The target is Protein C10 from Chironomini.

Target sequence: MSHSINLETTRSILIDILKAITLPENSKRINDAKSASGKETIKFFQNVFPIVMEIQMQVVTKYGFAGREGLVLYEQLVREFENTDQEIARLREQIRQNYLPPMSSGSSPDILI

Starting antibody Fv, numbered sequentially along each chain: VH: EVQLVESGGGLVQPGGSLRLSCAASGFTITFYAMHWVRQAPGKGLEWVGWIATEFGFTDYADSVKGRFTISADTSKNTAYLQMNSLRAEDTAVYYCARGDKDDWYWGQGTLVTVSS VL: DIQMTQSPSSLSASVGDRVTITCRASQDIGSGLAWYQQKPGKAPKLLIYSDGSLGSGVPSRFSGSGSGTDFTLTISSLQPEDFATYYCQQDDSSPLTFGQGTKVEIK

Folding the sequences together gives this model.
Amino acid sequence: MSHSINLETTRSILIDILKAITLPENSKRINDAKSASGKETIKFFQNVFPIVMEIQMQVVTKYGFAGREGLVLYEQLVREFENTDQEIARLREQIRQNYLPPMSSGSSPDILI
Amino acid sequence: EVQLVESGGGLVQPGGSLRLSCAASGFTITFYAMHWVRQAPGKGLEWVGWIATEFGFTDYADSVKGRFTISADTSKNTAYLQMNSLRAEDTAVYYCARGDKDDWYWGQGTLVTVSS
Amino acid sequence: DIQMTQSPSSLSASVGDRVTITCRASQDIGSGLAWYQQKPGKAPKLLIYSDGSLGSGVPSRFSGSGSGTDFTLTISSLQPEDFATYYCQQDDSSPLTFGQGTKVEIK
């Protein structure tokens, strides 16, 4: 199976995700979905998350993580590095900053690391 | 293909606790709102709560707030419903669901019975 | 919380009948309303979402209309497989809430 990754490959994937999410066409898609969501946190996630997932799937496919199942495997593997590597954790947080929800409803955020 | 499988239901006494699991396959829960919905025998649907797993935001119906906690473990691609201080009126089939703008995927449900 | 009130609570109908179910929200929810079908022992199935769009694989005899506070689900010609309970749900704001359900029974 070609889906094992090391720390350096994990950093490369995260950098590529950050680049893809900040591309003007993708940033516009995300911002349009945010606008359509108003102030409601649940609408935000229903409208925005599918776009973010699609972008991440396109990136991780280049590294052998094909489709939605590949994204699940990738997420499991990257979580292990995130717990032990500060740069991985920082890159994951930088990516999250591009689609932060409004703080108008729901509980306080948990840290998902 | 998208699948959700609930587990952990059973018989429990009032005041007791129970933890339900919702194992997902065919997608990553990281990028979705995951919901819990319950249905008491012979009754309608009642939304219980939700989690935005990436950020850990949660919200709950007033009937369960303070007693139920929704959490997720993205490394296992699984959402959880921790139910504490259970009451007879919590008896229901509990469904987990992935909520999309255009589509909702439901599990088959797991029965929780709260009885002396 | 937004209260969702369905009418009627139940109805009896024959194959081929036109069936109309209404749902009223306690405040303006725009077009943030979904309709679900549920058969005994099964999970709910999405029929109609948002602006009246059909869920995946849903027959065109189902239609949804309305906005704001008053919404309608219509089955233009009832089929044997349509005998079920129907729920509306608002997804405009948290907490999400369901109507109490409408049972459609064979006459």
């Amino acid at each position: 199976m070609s889906h094992s990754i090391n720390l350096e490959t994990t950093r490369s994937i995260l950098i590529d995700i950050l680049k893809a999410i900040t591309l003007p066409e993708n940033s516009k898609r995300i911002n349009d979905a945010k606008s359509a969501s108003g102030k409601e946190t649940i609408k935000f996630f229903q409208n925005v998350f599918p776009i973010v997932m699609e972008i991440q799937m396109q990136v991780v496919t280049k590294y052998g993580f094909a489709g939605r199942e590949g994204l699940v495997l990738y997420e499991q593997l990257v979580r292990e590095f995130e717990n032990t590597d500060q740069e991985i954790a920082r890159l994951r947080e930088q990516i999250r900053q591009n689609y932060l929800p409004p703080m108008s409803s729901g509980s306080s955020p948990d840290i998902l690391i | 293909e998208v699948q959700l499988v609930e587990s952990g239901g059973g018989l429990v006494q009032p005041g007791g606790s129970l933890r339900l699991s919702c194992a997902a396959s065919g997608f990553t829960i990281t990028f979705y709102a995951m919901h819990w919905v319950r249905q008491a025998p012979g009754k309608g649907l009642e939304w219980v709560g939700w989690i935005a797993t990436e950020f850990g935001f949660t919200d709950y119906a007033d009937s369960v707030k303070g007693r139920f906690t929704i959490s997720a473990d993205t490394s296992k691609n699984t959402a959880y419903l921790q139910m504490n201080s259970l009451r007879a009126e919590d008896t229901a089939v509990y469904y987990c669901a992935r909520g999309d703008k255009d589509d909702w995927y439901w599990g088959q449900g797991t029965l929780v019975t709260v009885s002396s | 919380d937004i209260q969702m009130t369905q009418s009627p609570s139940s109805l009896s109908a024959s194959v081929g009948d036109r069936v109309t179910i209404t749902c009223r929200a306690s405040q303006d929810i725009g077009s943030g309303l979904a309709w679900y079908q549920q058969k005994p022992g099964k999970a709910p199935k999405l029929l109609i979402y948002s602006d009246g769009s059909l869920g995946s694989g849903v027959p065109s005899r189902f239609s949804g209309s309305g906005s704001g506070t008053d919404f309608t689900l219509t089955i233009s010609s009832l089929q044997p497989e349509d005998f079920a309970t129907y729920y509306c749900q608002q997804d405009d704001s948290s907490p999400l809430t369901f109507g109490q359900g409408t049972k459609v029974e064979i006459k």

The structures here are computed, so every effect on binding is a prediction rather than a measurement.

What does H:F55M, in CDR-H2, do to the starting design? (H: and L: mark the binder's heavy and light chains; unprefixed residues are the target's.)

Result: Predicted binding is stronger, and this mutant becomes the reference. The smaller, flexible methionine keeps F45, F49 and Y99 and adds F44, while giving up R96, L100, P101 and a backbone hydrogen bond to D110. It may adapt well to this aromatic pocket, but the whole pose also shifts, bringing H:F31 onto V72 and H:A33 onto F45, so the benefit need not be local.

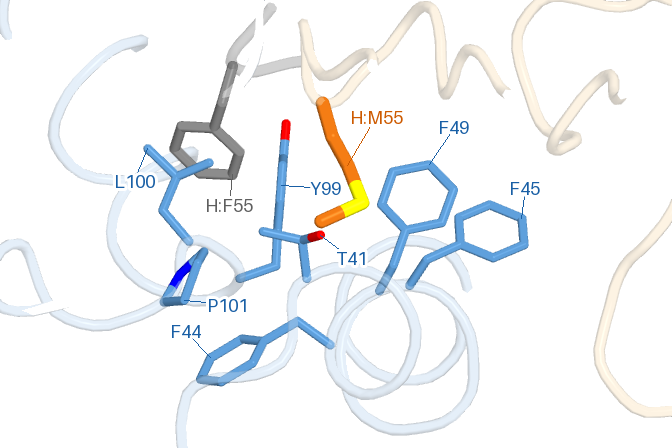
H:F55M beside F44, F45, F49 and Y99, with the old side chain gray, the new one orange and target residues blue. In every panel, a dashed line is a polar contact in that particular model; some don't hold up in repeat predictions, and the text doesn't count them.

How does H:T30I + H:T53L, in CDR-H1 and CDR-H2, compare with that reference?

Result: Binding is predicted to strengthen, and both edits are carried forward. H:T30 only grazed E75, and H:I30 grazes R79 instead. H:T53 had no lasting contact, while H:L53 brushes I113. Extra nonpolar surface at the rim may help, but such faint contacts explain little, and neither edit can be credited separately.

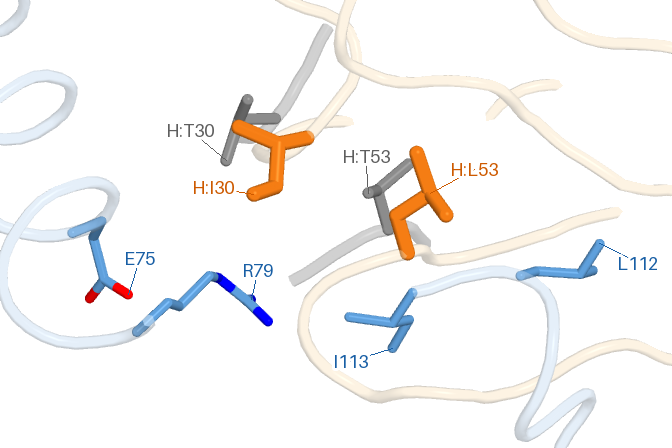
H:T30I + H:T53L with E75, R79, L112 and I113.

What follows from H:M55F + L:S94L, which restores the CDR-H2 phenylalanine and puts leucine in CDR-L3?

Result: Predicted binding is weaker, so the reference stands. H:F55 retains the methionine's partners and adds L100 and P101, but H:F57 loses L100 and H:E54 loses its salt bridge to R79. L:L94 lies against I42, without the backbone hydrogen bond that the serine had with E40. The new packing apparently fails to repay these losses, and either edit could be responsible.

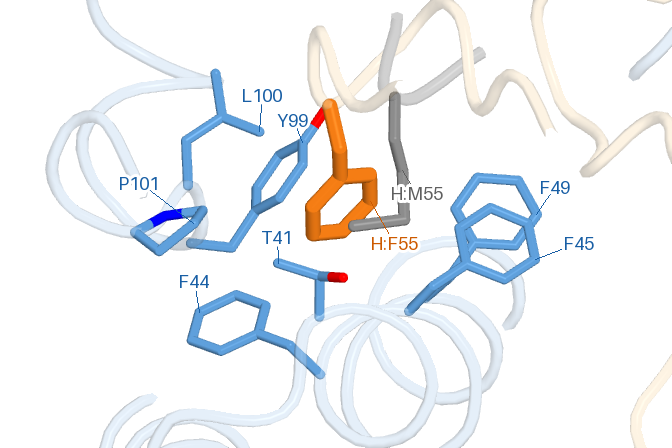
H:M55F among F44, F45, F49, Y99, L100 and P101.

How does the design respond to H:I30S + H:F57Y, which adds a hydroxyl to both CDR-H1 and CDR-H2?

Result: This mutant is predicted to bind much more weakly and is dropped. No reliable pose emerges, so its contacts are unknown. In the reference, H:I30 only skims R79, whereas H:F57 rests against T41, L100, P101 and S104. A hydroxyl might be hard to accommodate on that partly nonpolar surface, though the serine could also be at fault.

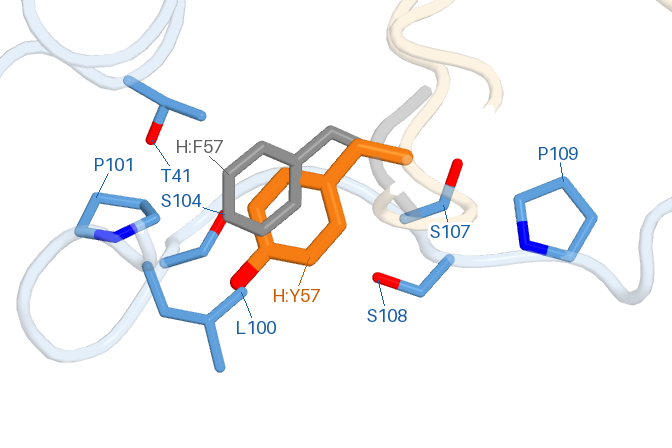
H:F57Y with T41, L100, P101 and S104.

What does H:M55F do on its own?

Result: Predicted binding is much weaker, and methionine stays. The ring keeps F44, F45, F49 and Y99 and gains L100, which H:F57 loses, while H:A52 picks up F45. The neighboring rings may compete for L100 in this pose, but so small an exchange does not explain so large a drop. It does show that the earlier setback can occur without L:S94L.

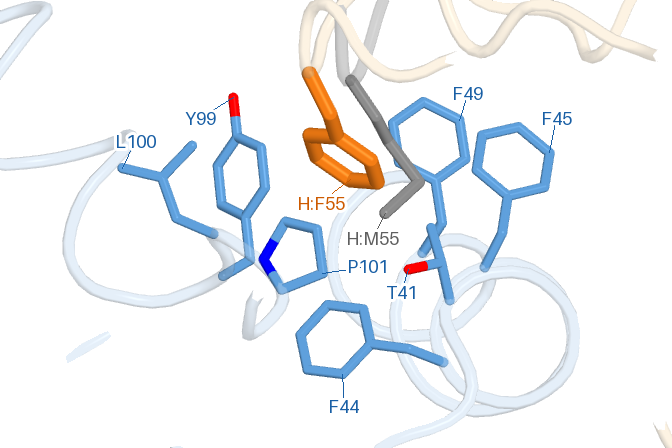
H:M55F with F44, F45, F49, Y99 and L100.

What is the effect of lengthening a CDR-H3 acid with H:D100E?

Result: Predicted binding is about the same, and the edit is not kept. Neither aspartate nor glutamate makes a lasting target contact here, so the extra methylene appears to have nothing to act on. The salt bridge from H:E54 to R79 disappears at no evident cost, suggesting that it is dispensable.

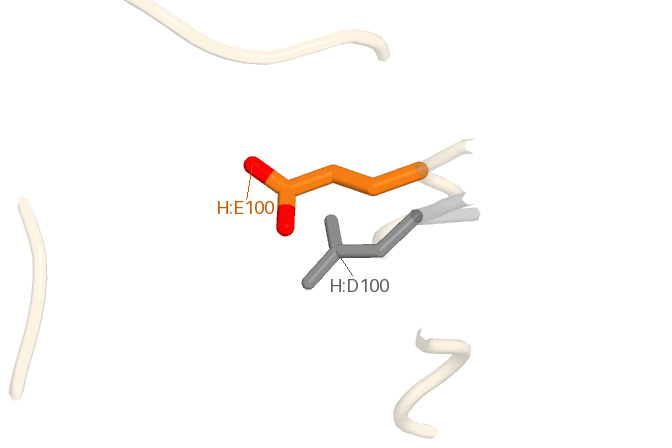
H:D100E, with no target residue near enough to be drawn.

How does H:F31W + L:D92N, in CDR-H1 and CDR-L3, fare?

Result: There is little change in predicted binding, and the reference remains. Tryptophan covers the same M53, L71, V72 and E75 as phenylalanine, finding no new partner for its larger ring. L:N92 still touches K43 but, being neutral, loses the aspartate's salt bridge. Elsewhere, H:E54 gains packing against Y99 and loses its bridge to R79. Both edits may be tolerated, or their effects may cancel.

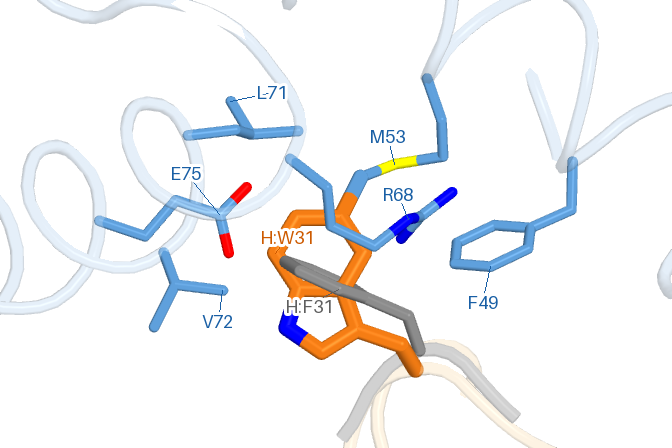
H:F31W against M53, L71, V72 and E75.

What happens when H:A33I puts a larger, branched side chain in CDR-H1?

Result: The prediction is for weaker binding, so alanine is retained. Both side chains touch F45, but with isoleucine present H:W50 loses that ring. L:D91 also loses its hydrogen bond to Q46, and L:S93 its contact with E40. Although H:A52 and H:M55 gain some packing, the added bulk probably disturbs the close fit around F45.

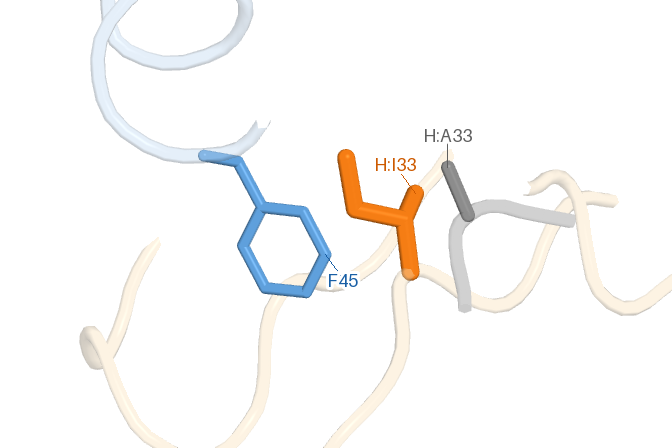
H:A33I next to F45.

What does the added hydroxyl of H:F31Y do?

Result: Predicted binding becomes far weaker, and the edit is discarded. The mutant has no dependable pose to compare with the phenylalanine's packing against M53, L71, V72 and E75. Since tryptophan was accommodated in a paired edit, size alone is an unlikely cause. The hydroxyl may instead point into a nonpolar spot with no hydrogen-bond partner.

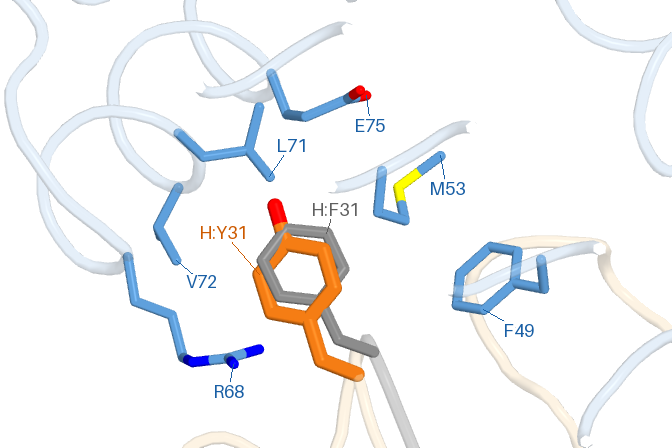
H:F31Y overlaid on the reference pose, near M53, L71, V72 and E75.

How does H:L53P, a proline in CDR-H2, affect the design?

Result: Predicted binding holds roughly level, and leucine stays. A glancing contact with I113 gives way to proline packing against I111, and framework residue H:T74 gains a hydrogen bond to the L112 backbone. The loop seems to accept the rigid residue, but these contacts with the target's C-terminal tail bring no clear benefit.

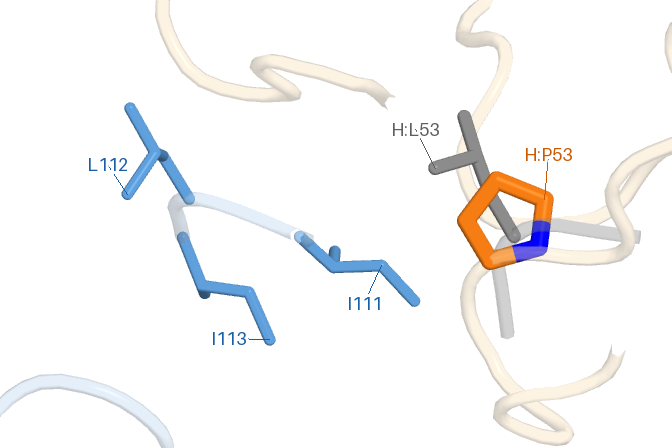
H:L53P beside I111, L112 and I113.

What comes of H:F31L + L:D91H, in CDR-H1 and CDR-L3?

Result: The mutant and the reference are about equal in predicted binding, so neither edit is adopted. Leucine keeps M53, L71 and V72 but loses E75. Histidine preserves the aspartate's hydrogen bonding to Q46 and adds a backbone hydrogen bond. Unless the effects offset each other, H:31 needs hydrophobic bulk more than aromaticity in this pose, and L:91 needs a hydrogen-bonding group more than a charge.

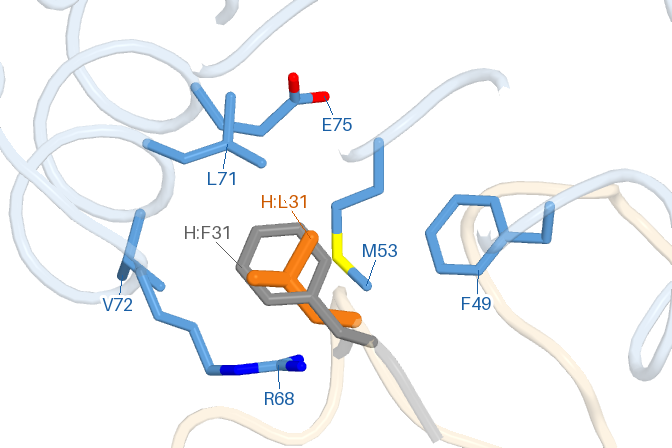
H:F31L with M53, L71, V72 and E75.

What if CDR-H2 becomes more polar through H:L53N + H:F57E?

Result: Much weaker binding is predicted, with no trustworthy pose, and the reference is unchanged. H:L53 had only a slight contact with I113 and could be replaced by proline, whereas H:F57 lay against T41, L100, P101 and S104. Putting a charge in place of that ring is the likelier cause, although the pair does not separate the two edits.

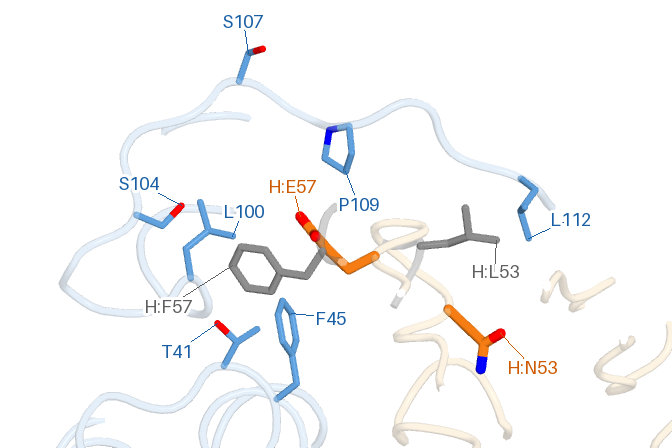
H:L53N + H:F57E with T41, F45, L100, S104 and L112.

How does the CDR-L3 edit L:S94W compare?

Result: Predicted binding is far weaker, so serine is kept. In the reference this position has a backbone hydrogen bond with E40; the mutant cannot be placed with confidence. Tryptophan may be too bulky for the loop to approach E40, T41 and I42. That would fit the loss of the same bond in the mutant containing L:S94L.

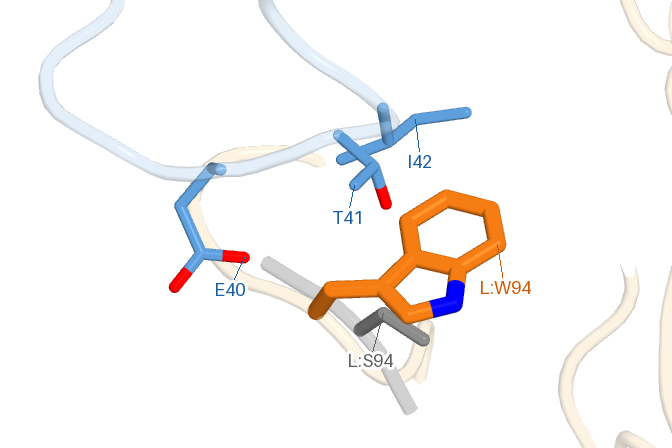
L:S94W overlaid on the reference pose, beside E40, T41 and I42.

What does H:D100E + L:G32D, in CDR-H3 and CDR-L1, produce?

Result: Predicted binding is stronger, and the mutant becomes the reference with both edits. L:G32 had no steady contact, while L:D32 forms a salt bridge with K43. H:100 still has no lasting partner, and H:E54 gains packing against Y99. Because H:D100E alone made no difference, the new charge pair with K43 is the probable source of the gain.

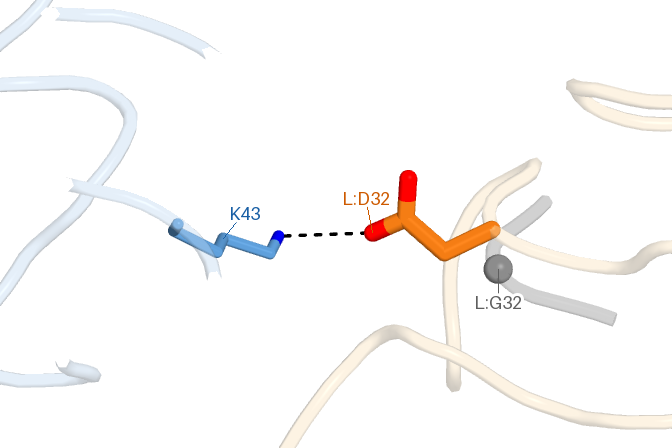
L:G32D next to K43.

What does H:M55F do in this background?

Result: Binding is predicted to be much stronger, and phenylalanine enters the reference. It keeps F44, F45 and Y99 and exchanges F49 for V48. CDR-H1 also rearranges: H:F31 leaves L71 and V72, while H:T28 moves from V72 to E75 and R79, gaining a backbone hydrogen bond with E75.

The same edit was very unfavorable before H:D100E + L:G32D, so those changes plausibly permit a different seating that suits the ring. The better residue at H:55 depends on the rest of the interface.

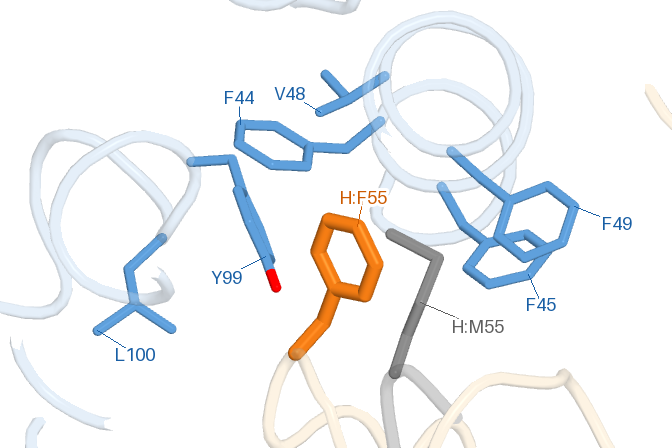
H:M55F among F44, F45, V48, F49 and Y99.

What is the outcome of H:F57S + L:G55A, in CDR-H2 and CDR-L2?

Result: Predicted binding is much weaker, and the reference is retained. H:F57 packed against T41, F44, F45 and P101, whereas serine only brushes T41 and I111. The pose shifts, with H:T28 leaving E75 and R79 and H:F31 returning to L71 and V72. L:55 makes no steady contact as either glycine or alanine, so losing the ring is the likelier cause, though an indirect effect of alanine is possible.

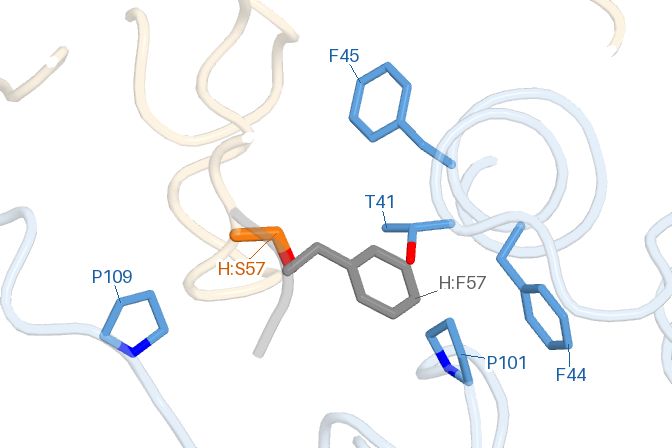
H:F57S with T41, F44, F45 and P101.

The best design overall carries H:T30I + H:T53L + H:D100E + L:G32D, with H:55 back at its original phenylalanine. Its modeled interface is confident, and its predicted binding is much stronger than that of the start.

Final sequence: VH: EVQLVESGGGLVQPGGSLRLSCAASGFTIIFYAMHWVRQAPGKGLEWVGWIALEFGFTDYADSVKGRFTISADTSKNTAYLQMNSLRAEDTAVYYCARGEKDDWYWGQGTLVTVSS VL: DIQMTQSPSSLSASVGDRVTITCRASQDIGSDLAWYQQKPGKAPKLLIYSDGSLGSGVPSRFSGSGSGTDFTLTISSLQPEDFATYYCQQDDSSPLTFGQGTKVEIK

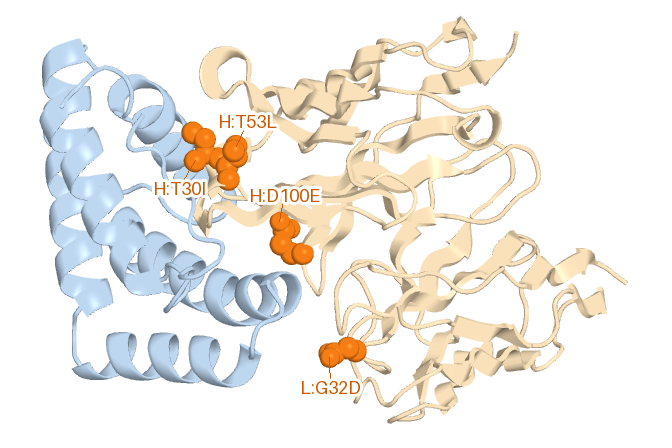
The final complex, with the target pale blue, the binder pale orange and side chains that differ from the start as orange spheres.

The predictions favor hydrophobic cover for the target's helical patch around F44 and F45. H:W50, H:F55 and H:F57 supply it, with a small alanine at H:33 leaving room and H:E100 now reaching F45 and F49. At H:55, phenylalanine is preferred in the final setting, although methionine did better earlier. H:31 suits a large hydrophobic residue, and its phenylalanine ends up against Y74, E75, V78 and R92.

Around this core, the models favor complementary charges and hydrogen bonds. L:D32 and L:D92 pair with K43, H:E54 pairs with R92 and R96, L:D91 bonds to Q46, and H:T28 and H:Y32 bond to E75. A small residue at L:94 preserves the backbone bond with E40.

The predictions argue against added bulk at H:33 or L:94 and against tyrosine at H:31. They also disfavor replacing H:F57 with a more polar residue, though each such change came with a second edit. Any of these preferences may change when the pose does, as the one at H:55 did.